The surface we are looking at belongs to a ribosomal subunit interface protein from Sneathia. The edge of a beta strand runs beside a helix bearing both nonpolar and charged side chains, and our binder, a nanobody, covers the two together. Every structure and binding effect I describe is computed, and none is measured.

Here is the target: MNVIVSGQHLKLTDALREYAIMKCKKVLKYCNNITEVKVMLSVEKTKSEGAVHHASATIYVAGKTINVECKDKSLYSAIDAMLDIMVRQVTKYKEIKNKK

Here is the starting nanobody: EVQLLESGGGLVQPGGSLRLSCAASGRTFSDYDTAWFRQAPGKERELVSEIINKINTNYADSVKGRFTISRDNSKNTLYLQMNSLKPEDTAVYYCNALLTVNGWVTAYWGQGTLVTVSS

A model of the two together, with the target as the first chain:
């Protein structure tokens, strides 16, 4: 599985990149058909909360894509929240495949 | 876009009850799959309960029969009724909403509300 991490409007440090890679690799425990995960990290300012940190992922599974995104109060928290949704979405994907 | 605000957490004795609320602003919950998650210190966040496809409810095995998820669309509020609370239910509880548009799943999370079950 290949994990590609990109940043927009932020400094993508080695620590942040490695954290995102480590978290995305945990998704393999739930679906081993994943060939690639593309992660985009960004920061935006909001009216009420100050900086809001955005994480999105496109998961490539057996010729299909699963696309998730979320926001949180820090980039590390956004990555954690994204992982929770990734796991849920790949689990649902596997359940559909197993019914065929 | 939706903003989520949890309330109702606090300190409660074992065997007690709490009702958590999650008020949504911006968009109505009727368009979303909704859920409660929890995270105890040092542990991964876990799904507690969800309402999906507008009416289908699911519960983690550890809370079945004790917790009840519900939603009042007229008040744009998601609820979690927690009965027969145990020390292992101690966690920060998070409201979650998922909107799927054109194959993209956008997740919205609240800030969390702390539930402590202890003497």
């Amino acid at each position: 599985m290949n994990v590609i991490v990109s940043g927009q409007h932020l400094k993508l440090t080695d620590a942040l990149r490695e954290y995102a890679i480590m978290k995305c690799k945990k998704v393999l425990k739930y679906c081993n058909n994943i060939t690639e995960v593309k992660v985009m990290l960004s920061v935006e300012k909001t009216k009420s909360e100050g900086a809001v940190h955005h994480a999105s992922a496109t998961i490539y599974v057996a010729g299909k894509t699963i696309n998730v995104e979320c926001k949180d109060k820090s980039l590390y928290s956004a990555i954690d929240a994204m992982l929770d949704i990734m796991v849920r979405q790949v689990t649902k994907y596997k359940e559909i495949k197993n019914k065929k | 876009e939706v903003q989520l605000l949890e309330s109702g957490g606090g300190l409660v004795q074992p065997g007690g009850s709490l009702r958590l609320s999650c008020a949504a602003s911006g968009r109505t919950f009727s368009d979303y799959d909704t859920a409660w998650f929890r995270q105890a210190p040092g542990k991964e966040r876990e799904l507690v309960s969800e309402i999906i496809n507008k009416i289908n409810t699911n519960y983690a095995d550890s809370v079945k029969g004790r917790f009840t998820i519900s939603r009042d669309n007229s008040k744009n509020t998601l609820y979690l009724q927690m009965n027969s609370l145990k020390p292992e239910d101690t966690a920060v509880y998070y409201c979650n909403a998922l909107l799927t548009v054109n194959g993209w799943v956008t997740a919205y999370w609240g800030q969390g509300t702390l539930v402590t079950v202890s003497s």

Numbering runs sequentially along each chain and follows no antibody scheme. At the start, the binder's CDR3 loop pairs its backbone with target strand residues N67 and E69. On the helix, binder L98 and W109 rest against target I85, while binder R45 and E50 form salt bridges with target D84 and R88, respectively. Each candidate makes one change to the best design so far.

We begin with N53D, in CDR2. Predicted binding is essentially unaffected. The asparagine has no steady partner, whereas the aspartate forms a salt bridge with target K92, and binder W104 picks up target S56. New contacts do not guarantee a gain, and we keep the starting design.

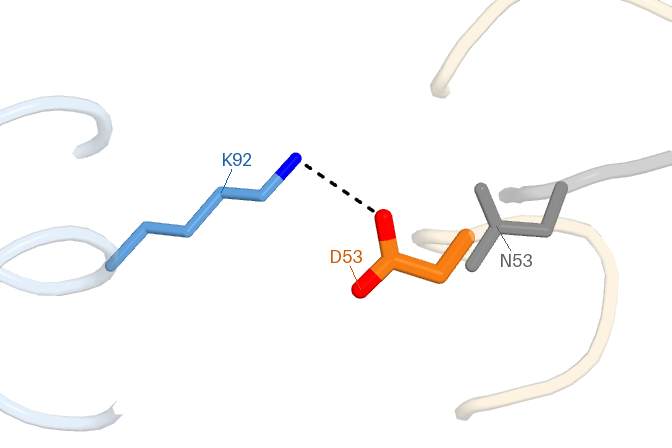
N53D beside target K92, with the old side chain gray, the new one orange and the target blue, as in all the close-ups. In every panel, a dashed line is a polar contact in that particular model; only those that persist from model to model count as bonds in the text.

With G103F, in CDR3, the nanobody is predicted to bind less well than the starting design. The glycine makes a backbone hydrogen bond to target N67, and with phenylalanine the binder cannot be placed reliably. The loop may need glycine's flexibility or small size here.

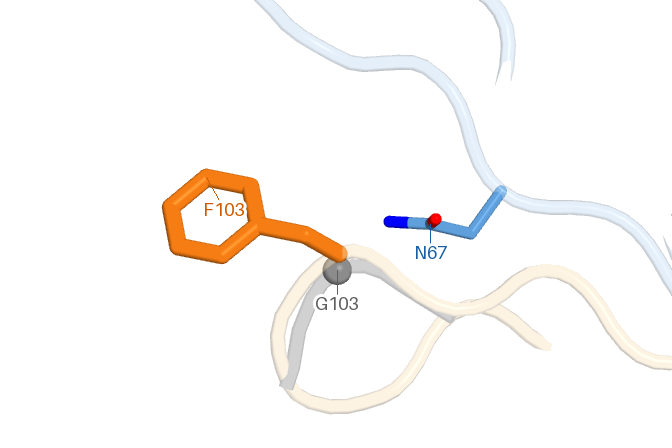
G103F beside target N67.

For W104D, the model gives impaired binding. This CDR3 tryptophan lies against target N67 and V68, and the aspartate variant has no dependable bound structure. A short, charged side chain is probably a poor substitute for a broad ring covering the strand.

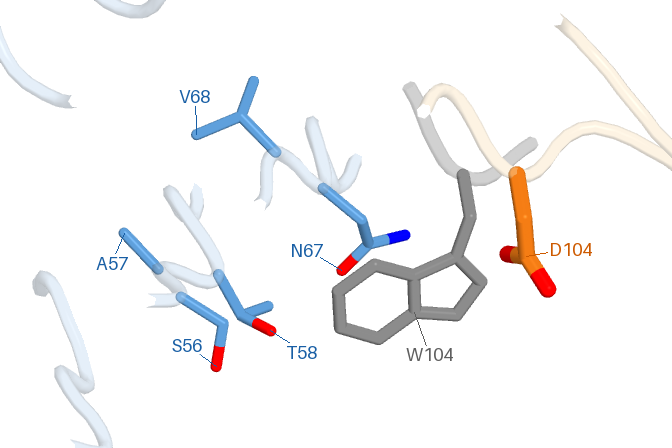
W104D laid onto the earlier design's pose, with target S56, A57, T58, N67 and V68.

The computed binding call for A107I, further along CDR3, is a loss. Alanine pairs its backbone with target E69 and touches target I85, while isoleucine leaves the binder's placement uncertain. There may be too little room for a branched side chain.

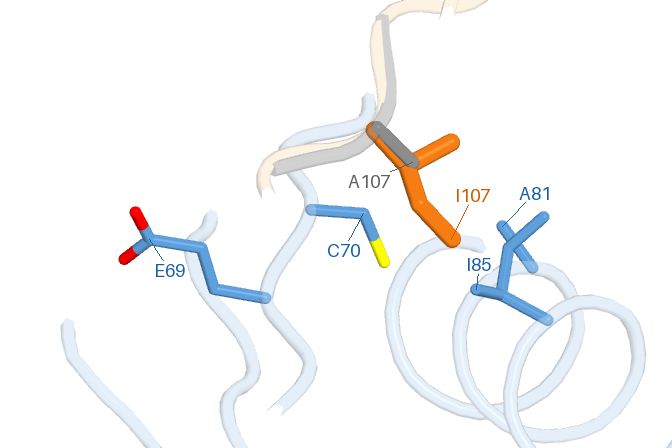
A107I laid onto the earlier design's pose, with target E69, C70, A81 and I85.

Now consider A107G. Predicted binding is greatly enhanced. Glycine keeps the backbone bond to target E69, although both this position and binder W109 lose touch with target I85. In exchange, binder T34 and F37 reach target R88, and binder W104 reaches target S56. Removing the methyl group may let the whole nanobody settle more favorably. We carry A107G forward.

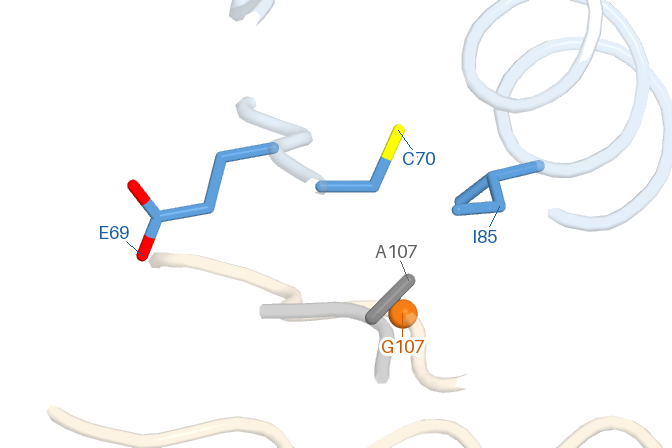
A107G with target E69, C70 and I85.

With E50A, in CDR2, predicted binding falls far below that of our new best design. Glutamate forms a salt bridge with target R88, which alanine cannot do, and no reliable complex emerges. That charge pair looks like an anchor.

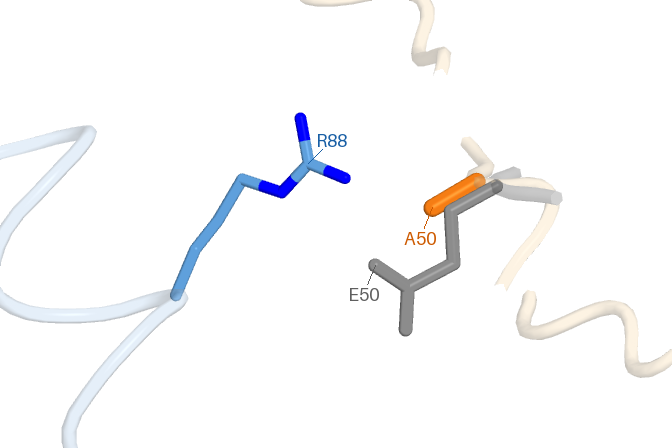
E50A beside target R88.

For N96H, in CDR3, the model gives severely impaired binding. In the best design so far, the asparagine hydrogen-bonds to target R88. With histidine, the bound arrangement is unresolved, perhaps because the ring is too bulky to reproduce that bond.

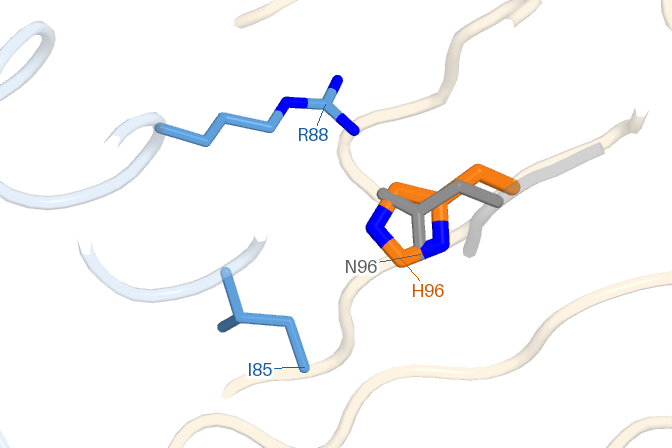
N96H with target I85 and R88.

The prediction for D33K, in CDR1, is a large loss of binding. Aspartate pairs with target K92, and the lysine variant finds no convincing position on the target. Putting a positive charge near K92 and R88 plausibly turns attraction into repulsion.

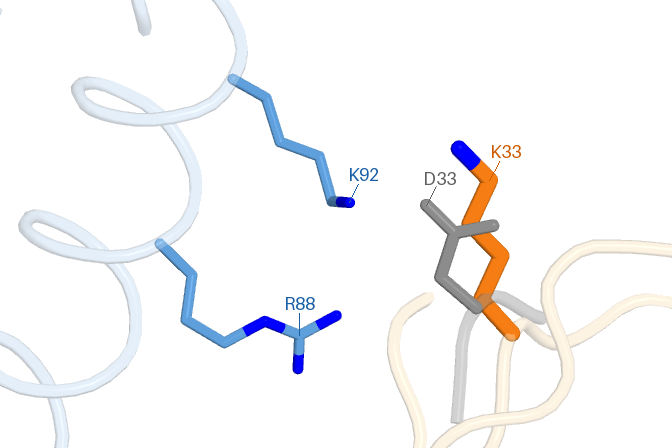
D33K with target R88 and K92.

Next we examine G107S. Predicted binding is sharply diminished. Serine retains the backbone bond to target E69 and touches I85, as alanine does. But binder T34 loses target R88, binder E44 loses target K26, and binder W104 loses target E69. Even a small side chain here seems to cost contacts across the interface.

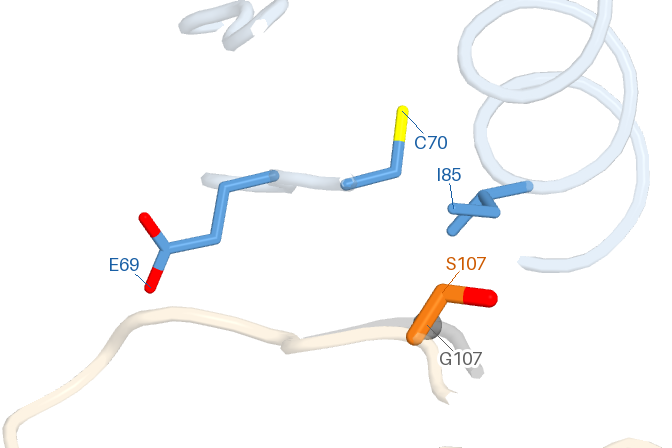
G107S with target E69, C70 and I85.

With V105L, the nanobody is expected to bind far less well than the best design so far. This CDR3 valine pairs its backbone with target N67 and E69 and nestles against V68 and Q89. Leucine yields no trustworthy placement. Valine's compact, beta-branched shape suits strands, and it probably fits this space better.

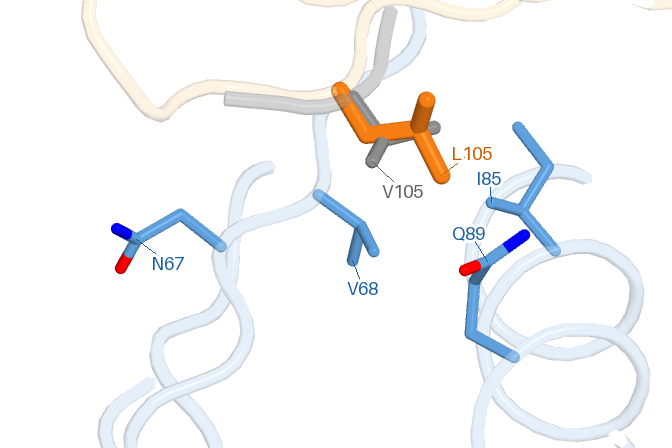
V105L with target N67, V68, I85 and Q89.

For E50D, modelled binding is strongly impaired. Aspartate still forms the salt bridge with target R88, but binder G103 loses its backbone bond to target N67. Reaching the arginine with a shorter side chain may shift the binder, so charge alone appears insufficient.

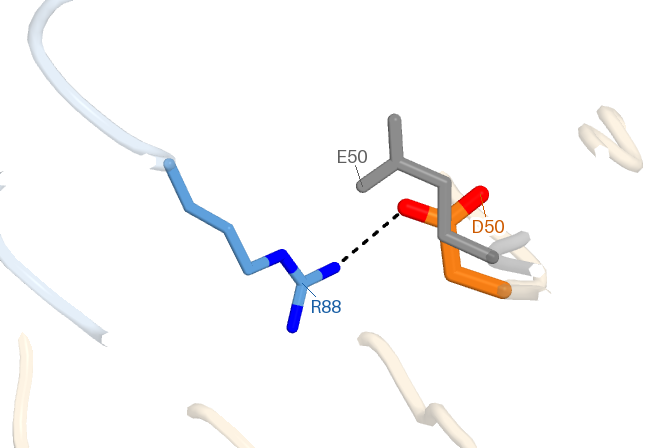
E50D beside target R88.

The computed call for N96E is a large loss. The hydrogen bond to target R88 becomes a salt bridge, yet binder T34 loses its backbone bond to that arginine, and binder R45 loses its bridge to target D84. Another acid may disturb the arrangement around R88.

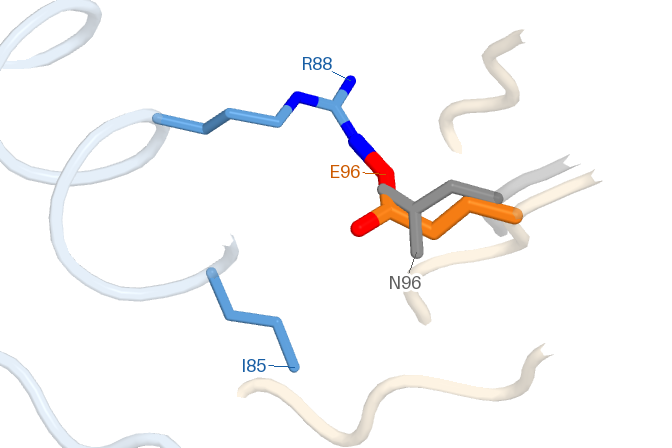
N96E with target I85 and R88.

We turn to T106A, in CDR3. Predicted binding is much diminished. Threonine both touches and hydrogen-bonds to target E69, while alanine only touches it. Binder F37 also leaves target D84 and R88, and binder G103 loses target N67. The hydroxyl may help hold the loop in position.

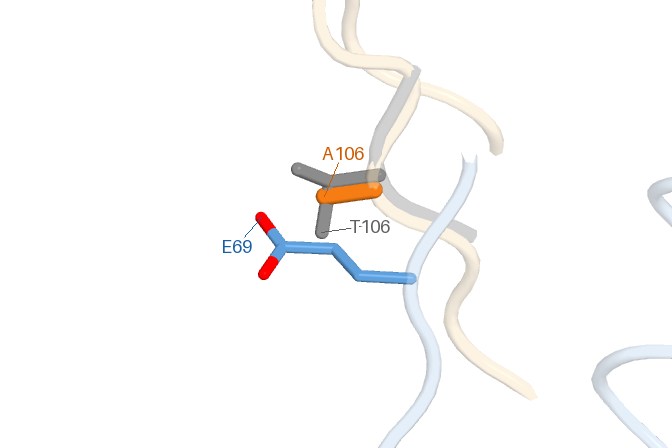
T106A beside target E69.

With F29L, in CDR1, predicted binding ranks far below the best design so far. Neither residue makes a lasting contact with the target. Binder R45 gains packing against target D84, binder F37 loses it, and binder G103 loses its bond to target N67. Direct contacts don't explain this result, though the phenylalanine may support the loop's own fold.

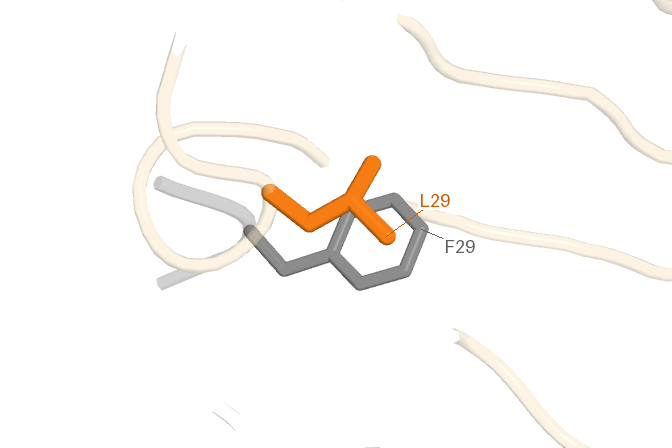
F29L, with no target residue close enough to draw.

For A35G, also in CDR1, the model gives greatly impaired binding. Alanine only grazes target R88. Glycine has no steady contact, and binder F37 loses its packing on that arginine too. The methyl group may help keep this part of the binder in shape.

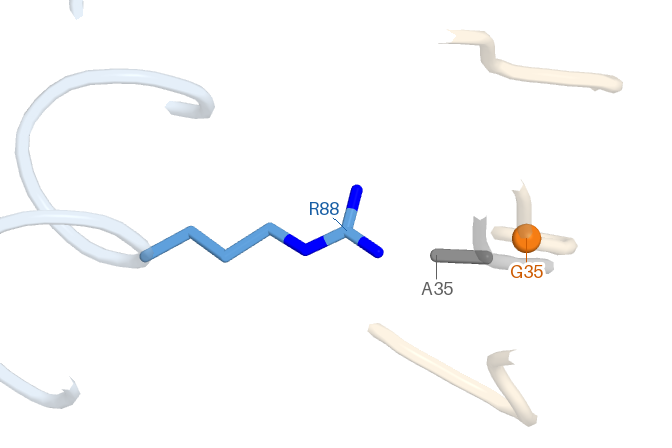
A35G beside target R88.

The predicted result for D33N is a large loss. The neutral amide gives up the salt bridge to target K92. Binder W109 regains target I85, but binder T34, F37 and G103 lose contacts with target R88, D84 and N67, respectively. Together with D33K, this suggests that the negative charge itself matters.

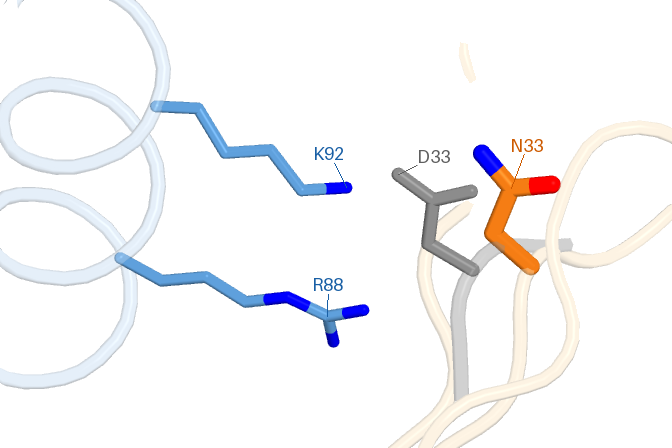
D33N with target R88 and K92.

Now take T34M, in CDR1. Predicted binding is enhanced. Methionine makes the same backbone hydrogen bond to target R88 as threonine, so the contacts don't explain the gain. We carry T34M forward alongside A107G.

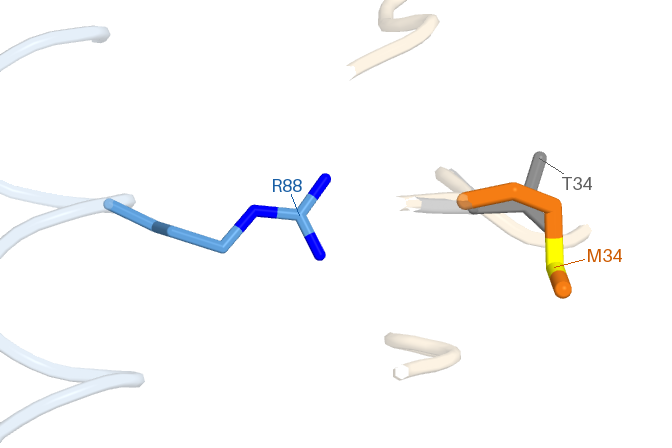
T34M beside target R88.

With E50G, the nanobody is predicted to bind far less well than that updated design. Glycine loses the salt bridge to target R88. Binder D33 gains a backbone bond to that arginine and binder E44 packs against target K26, but these apparently cannot replace the glutamate.

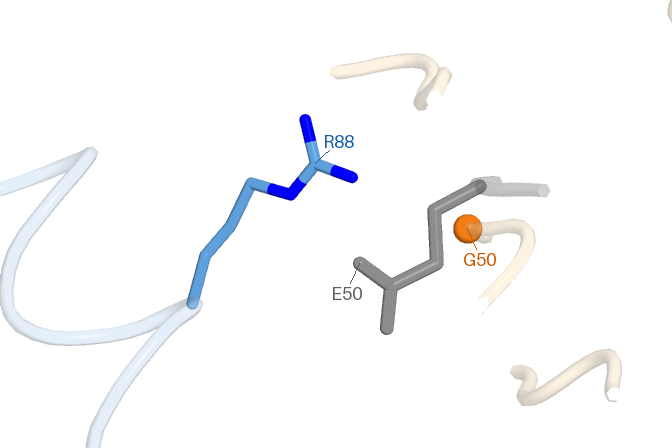
E50G beside target R88.

For W104Y, modelled binding is severely impaired. Tryptophan spans target S56, N67, V68 and E69, whereas tyrosine reaches only N67. Alongside W104D, this suggests that the site favors the breadth of tryptophan's double ring.

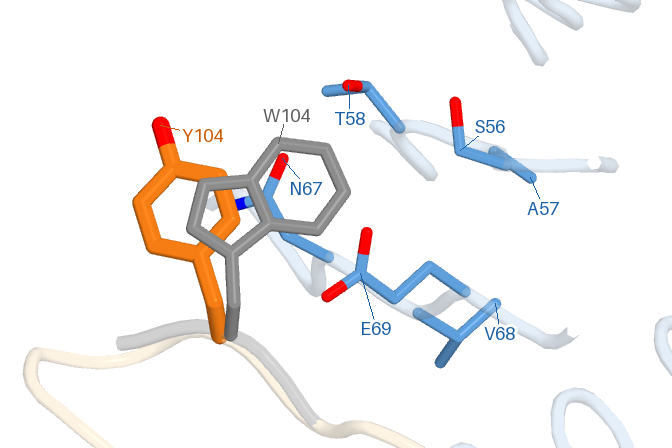
W104Y with target S56, A57, T58, N67, V68 and E69.

The best design overall is therefore T34M/A107G. It is predicted to bind far better than the start, and its interface is modelled with confidence.

Here is its sequence: EVQLLESGGGLVQPGGSLRLSCAASGRTFSDYDMAWFRQAPGKERELVSEIINKINTNYADSVKGRFTISRDNSKNTLYLQMNSLKPEDTAVYYCNALLTVNGWVTGYWGQGTLVTVSS

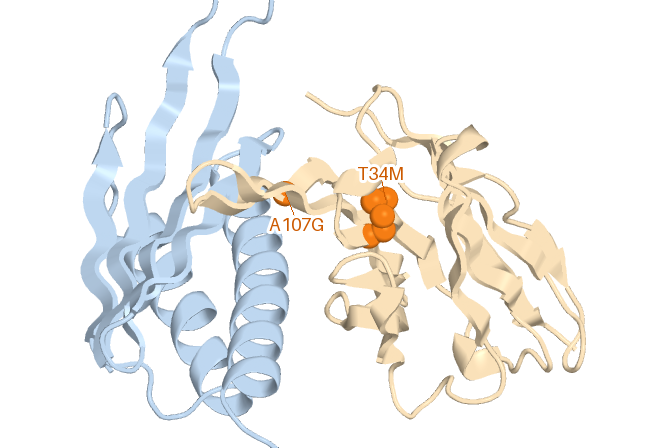
The whole final complex, with the target pale blue, the binder pale orange and the changes T34M/A107G marked by orange spheres.

So what does this target want from a binder? Along its strand, the predictions favor a CDR3 that pairs backbone to backbone, with a broad tryptophan at 104, a compact valine at 105 and a hydrogen-bonding threonine at 106. They favor glycine on either side, at 103 and 107, and at 107 even alanine or serine appears to be too much.

On the helix, they favor well-placed polar partners: binder D33 for target K92, and the full reach of binder E50, together with a neutral N96, for target R88. Binder A35, F37 and L98 pack around that arginine, while binder R45 and W109 meet target D84, although of these only A35 is tested. Methionine at binder position 34 and phenylalanine at 29 are preferred for reasons the contacts leave open.

The predictions argue against removing or reversing the charges at 33 and 50, crowding the paired strand, or shrinking the tryptophan. They also counsel care with changes that look conservative, because a side chain can keep its own contact, or add one, while the binder loses others elsewhere.